Mutations in a nanobody against a recombinase family protein

The target is a recombinase family protein from Gammaproteobacteria: MSAQIGYIRVSSVLQNTERQLLNVELDKIFEDKCSGKDTERPALKQLLEYAREGDVVHCHDISRMARNTEDLLRLVKDFNADGITLKFHKENFIFDGTNNPMQQLMLTMLGGIYQFERTMNWFN

The starting nanobody, numbered sequentially along its chain: QVQLVESGGGLVQAGGSLRLSCAASGSTIVPHSMGWYRQAPGKQREVVATSNKDGRIFYADSVKGRFTISRDNDKNTVDLQMNNLKPEDTADYYCRAIERLSPYEYHVYWGQGTQVTVSS

Every structure and effect on binding described here is computed by a structure prediction model, not measured.

The first design carries R56L in CDR2, where Arg56 only grazes the target's Gln15. The result is a predicted gain, and this design becomes the running best. Leu56 makes no lasting contact with the target, so the contacts do not explain the improvement.

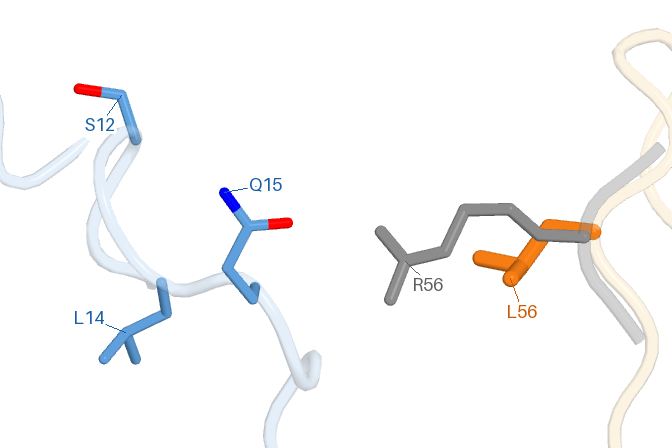
R56L near target Ser12, Leu14 and Gln15, with the old side chain in gray, the new one in orange and target residues in blue. Only one of the repeated predictions is pictured each time, with dashes for its possible hydrogen bonds; the text follows the consensus of the predictions, so the two can differ.

The next design adds S33E in CDR1 and P103K in CDR3. Ser33 has no regular partner, and Pro103 brushes target Glu31. The calculation favors the pair, and both are carried forward. Glu33 forms a salt bridge with target Arg19, while Lys103 makes no consistent contact. Elsewhere, binder His107 gains a hydrogen bond to target Lys28, and binder Arg96 comes near the like-charged Arg19. The salt bridge may help, but neither mutation is tested alone.

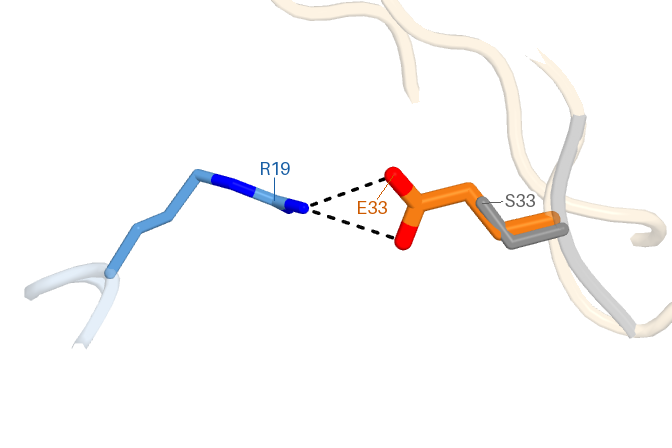
S33E with target Arg19.

P31L in CDR1 comes together with H107D in CDR3. Pro31 does not engage the target, and His107 hydrogen-bonds to target Lys28. By the model this design is more likely to bind, and it becomes the running best. Leu31 also lacks a partner, but Asp107 makes a salt bridge with Lys28, and binder Val108 regains packing against that lysine. Charge pairing is a plausible reason, though a contribution from Leu31 cannot be excluded.

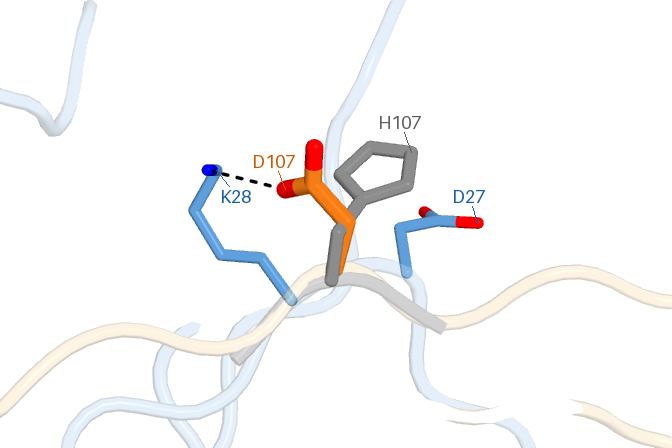
H107D beside target Asp27 and Lys28.

E33D and Y104E follow. In the running best, Glu33 no longer holds a steady salt bridge. Tyr104, in CDR3, shares a backbone hydrogen bond with target Glu31 and lies against Pro42, Ala43 and Gln46 of a target helix. The outcome is a predicted loss. Asp33 finds no partner. Glu104 keeps the backbone bond and the contacts with Pro42 and Ala43, and hydrogen-bonds to Gln46 instead of packing against it; binder Trp110 gains contact with target Glu25. A carboxylate may be costly beside nonpolar proline and alanine, although either mutation could be responsible.

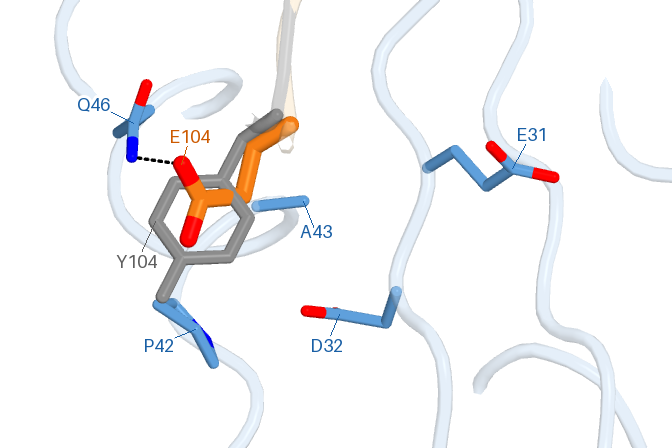
Y104E among target Glu31, Pro42, Ala43 and Gln46.

E105Y and Y106F change neighbors in CDR3 that run along a target strand. Glu105 rests on target Lys28 and Phe30 and forms a salt bridge with the lysine. Tyr106 pairs its backbone with target Ile29, packs against Ile29 and Glu31, and hydrogen-bonds to Glu31. The calculation disfavors this design. Packing and backbone pairing survive, but the salt bridge and the bond to Glu31 disappear. Losing these polar links probably outweighs a new salt bridge from binder Arg100 to Glu31, though their separate costs are unknown.

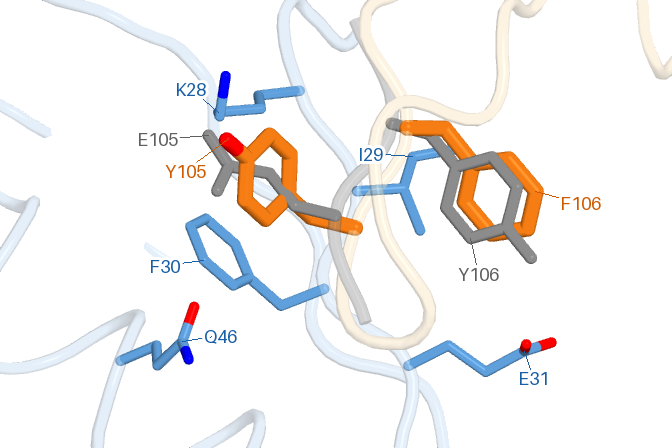
E105Y and Y106F along target Lys28, Ile29, Phe30 and Glu31.

Another design combines Y104N with E105Y, replacing the ring on the target helix and the glutamate paired with target Lys28. The model makes it less likely to bind. Asn104 keeps the backbone pairing with target Glu31 and adds a hydrogen bond to that backbone, but on the helix it reaches only Ala43. Tyr105 packs against target Lys28 and Phe30, with a hydrogen bond in place of the salt bridge. Reduced helix coverage, the missing charge or both may account for the loss.

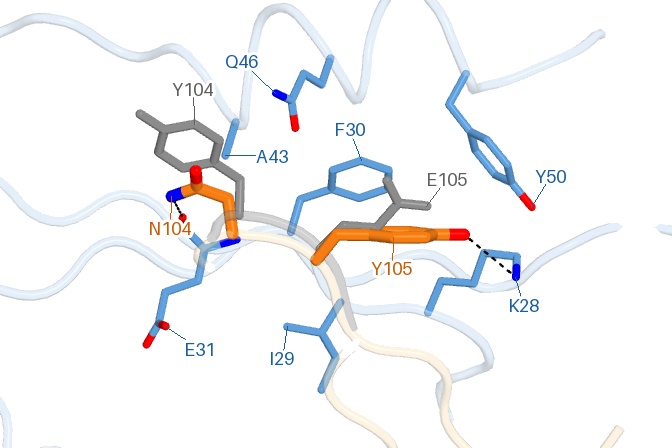
Y104N and E105Y with target Lys28, Phe30, Glu31, Ala43 and Gln46.

Y104M alone replaces the tyrosine that covers target Pro42, Ala43 and Gln46. Predicted binding is about the same, and the running best keeps tyrosine. Met104 retains the backbone bond to target Glu31 and packs against Pro42 and Ala43, though not Gln46. This suggests that a sizable nonpolar side chain is enough here, even without an aromatic ring.

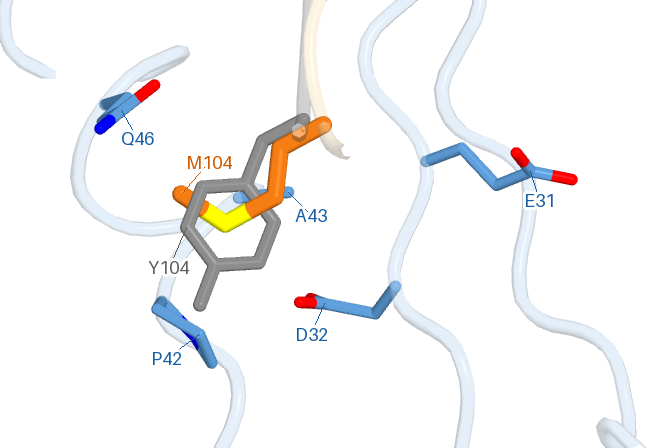
Y104M near target Glu31, Pro42, Ala43 and Gln46.

F58L in CDR2 is paired with D107T. Phe58 leans on target Arg19 and Leu22, and Asp107 forms its salt bridge with target Lys28. The calculation has no clear preference, so neither mutation is kept. Leu58 only skims Arg19 and Leu22, Thr107 hydrogen-bonds to Lys28, and binder Val108 loses its packing on that lysine. The contacts thin out at no evident cost, which suggests some tolerance at these positions, unless opposing effects cancel.

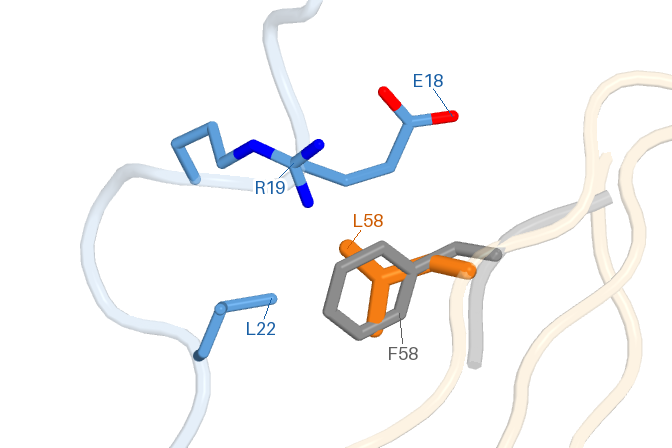
F58L beside target Glu18, Arg19 and Leu22.

L56V and I57E alter adjacent CDR2 residues, neither in sustained contact with the target. There is no appreciable predicted gain or loss, and the running best stands. Val56 and Glu57 also stay unengaged, which is probably why a smaller side chain and an added charge matter little together.

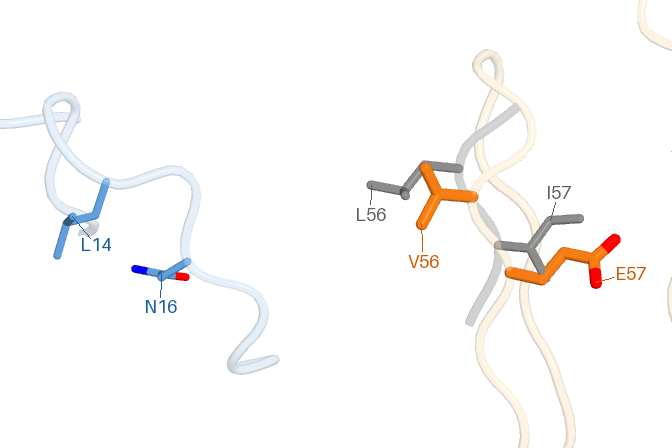
L56V and I57E with target Leu14 and Asn16.

K103N replaces a CDR3 lysine that, in the running best, lightly touches target Glu31. By the model the design is about as likely to bind, and Lys103 stays. Asn103 makes the same glancing contact, so a positive charge here seems to add little.

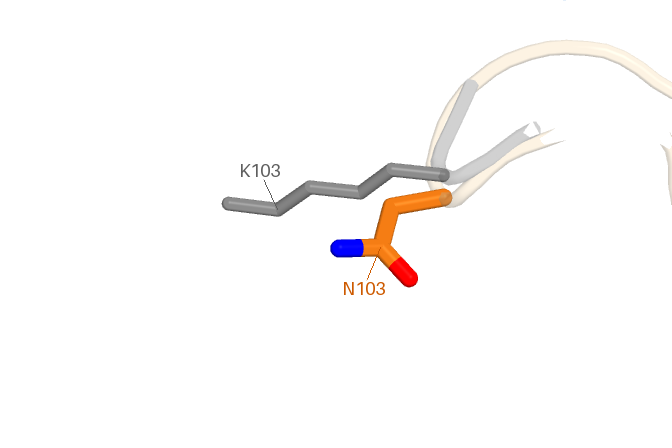
K103N, with no target residue near enough to be drawn.

V108T changes a CDR3 valine that nestles against target Leu26, Asp27, Lys28 and Ile29 and shares a backbone hydrogen bond with Asp27. This brings a predicted loss. Thr108 keeps the backbone bond but packs only against Asp27, and binder Trp110 loses its hydrogen bond to the Leu26 backbone. Threonine has nearly the shape of valine, so the likely cause is polarity: a hydroxyl replaces a methyl group beside the target's leucine and isoleucine.

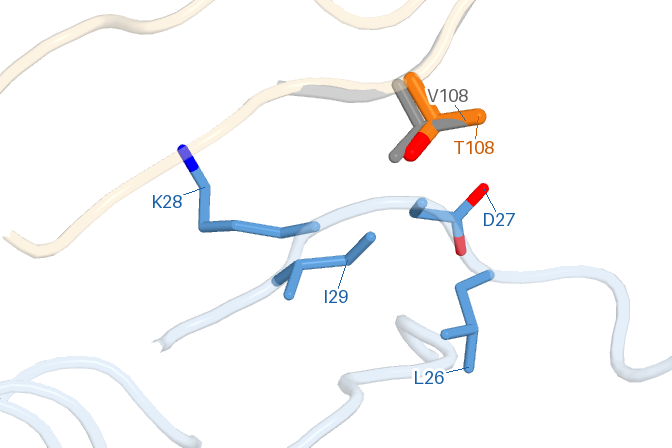
V108T among target Leu26, Asp27, Lys28 and Ile29.

L56Y puts an aromatic ring in CDR2, where Leu56 has no stable partner. The prediction is essentially unchanged, and leucine is retained. Tyr56 just reaches target Asn16, apparently too lightly to matter.

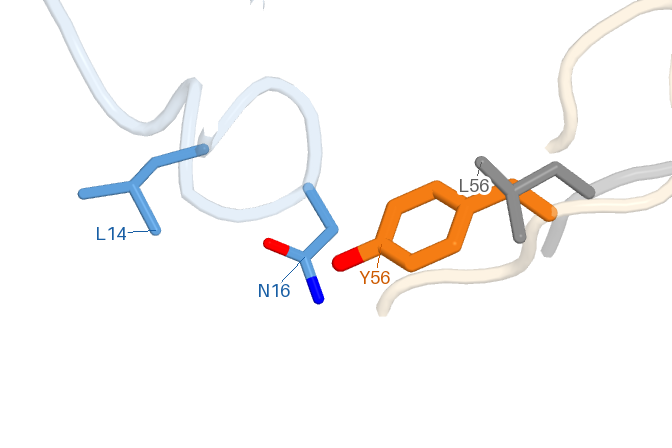
L56Y near target Leu14 and Asn16.

S102N enlarges a CDR3 serine that has marginal contact with target Gln46. The calculation neither favors nor disfavors it, and Ser102 remains. Asn102 holds no steady contact, suggesting that the serine's touch contributes little.

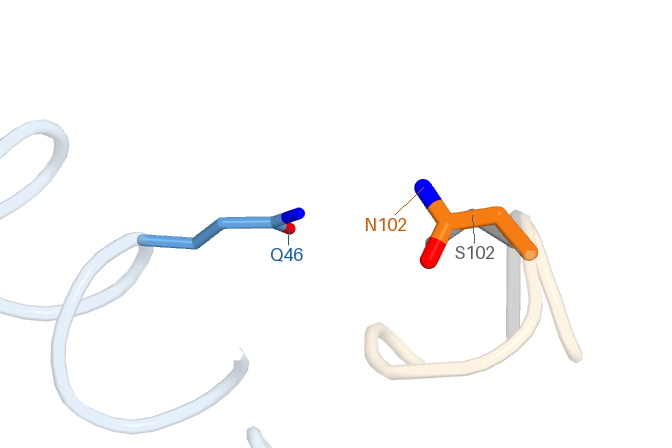
S102N with target Gln46.

Y104F and Y106V replace the tyrosine on the target helix and the one lying over target Ile29 and Glu31. The predicted loss is large. Phe104 preserves the contacts of Tyr104. Val106 keeps the backbone bond and packing with Ile29 but loses both packing and hydrogen bonding with Glu31. Binder Arg100 gains a salt bridge to Glu31, and binder Val108 stops packing against target Lys28. Since methionine is tolerated at binder position 104, the loss of the ring and hydroxyl at 106 is the likelier cause, although no design isolates it.

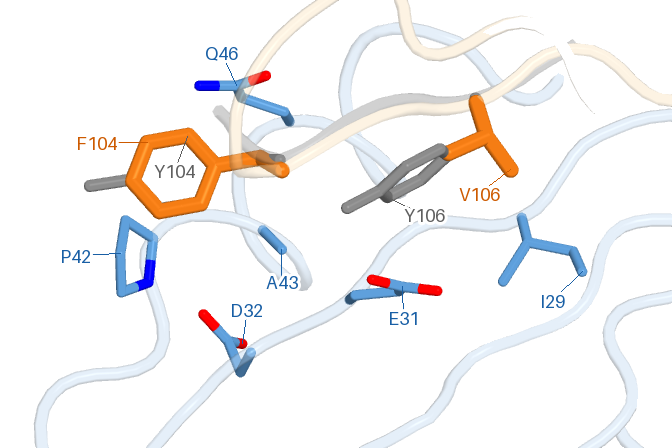
Y104F and Y106V with target Ile29, Glu31, Pro42, Ala43 and Gln46.

L56H swaps the unpartnered CDR2 leucine for a polar ring. Predicted binding stays roughly level, so the running best is unchanged. His56 makes no persistent contact either, which fits a position with little direct role at the interface.

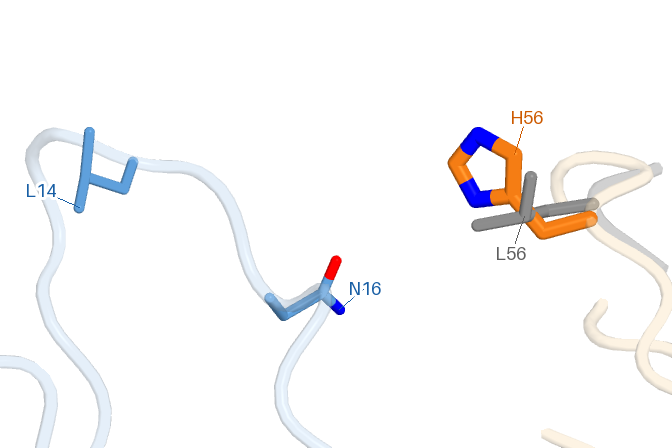
L56H near target Leu14 and Asn16.

The best design overall carries P31L, S33E, R56L, P103K and H107D. The calculation favors it over the starting nanobody by a wide margin and predicts its interface with confidence.

Its sequence is: QVQLVESGGGLVQAGGSLRLSCAASGSTIVLHEMGWYRQAPGKQREVVATSNKDGLIFYADSVKGRFTISRDNDKNTVDLQMNNLKPEDTADYYCRAIERLSKYEYDVYWGQGTQVTVSS

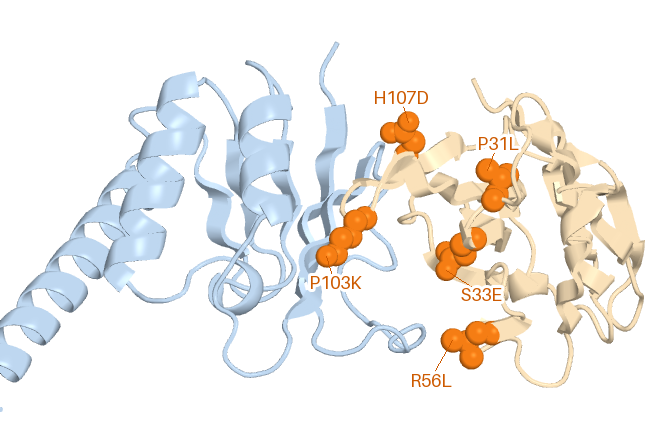
The whole final complex, with the target in pale blue, the binder in pale orange and side chains that differ from the start as orange spheres.

The predictions favor a binder whose CDR3 pairs with the target's strand, through backbone hydrogen bonds from binder positions 104, 106 and 108 to target Glu31, Ile29 and Asp27. Position 104 suits a large, mostly nonpolar side chain, such as tyrosine or methionine, over target Pro42 and Ala43. Position 106 does best with tyrosine, which both packs on the strand and hydrogen-bonds to Glu31, and position 108 with nonpolar valine. Acidic residues at 105 and 107 complement target Lys28, although a design with threonine at 107 fares about as well.

Around this core, the binder's framework residues Tyr37, Gln44, Arg45, Val47 and Trp110 contact the target loop from Leu22 to Leu26, and Phe58 covers target Arg19 and Leu22. The framework contacts are untested by mutation. Binder positions 57, 102 and 103 tolerate the changes tried, and position 56 accepts leucine, valine, tyrosine or histidine, with arginine less favored.

The predictions argue against a polar side chain such as threonine at binder position 108. From paired mutations, and so with less certainty, they also argue against a short polar or acidic residue at 104, removing the charge at 105, and giving up the hydroxyl or ring at 106.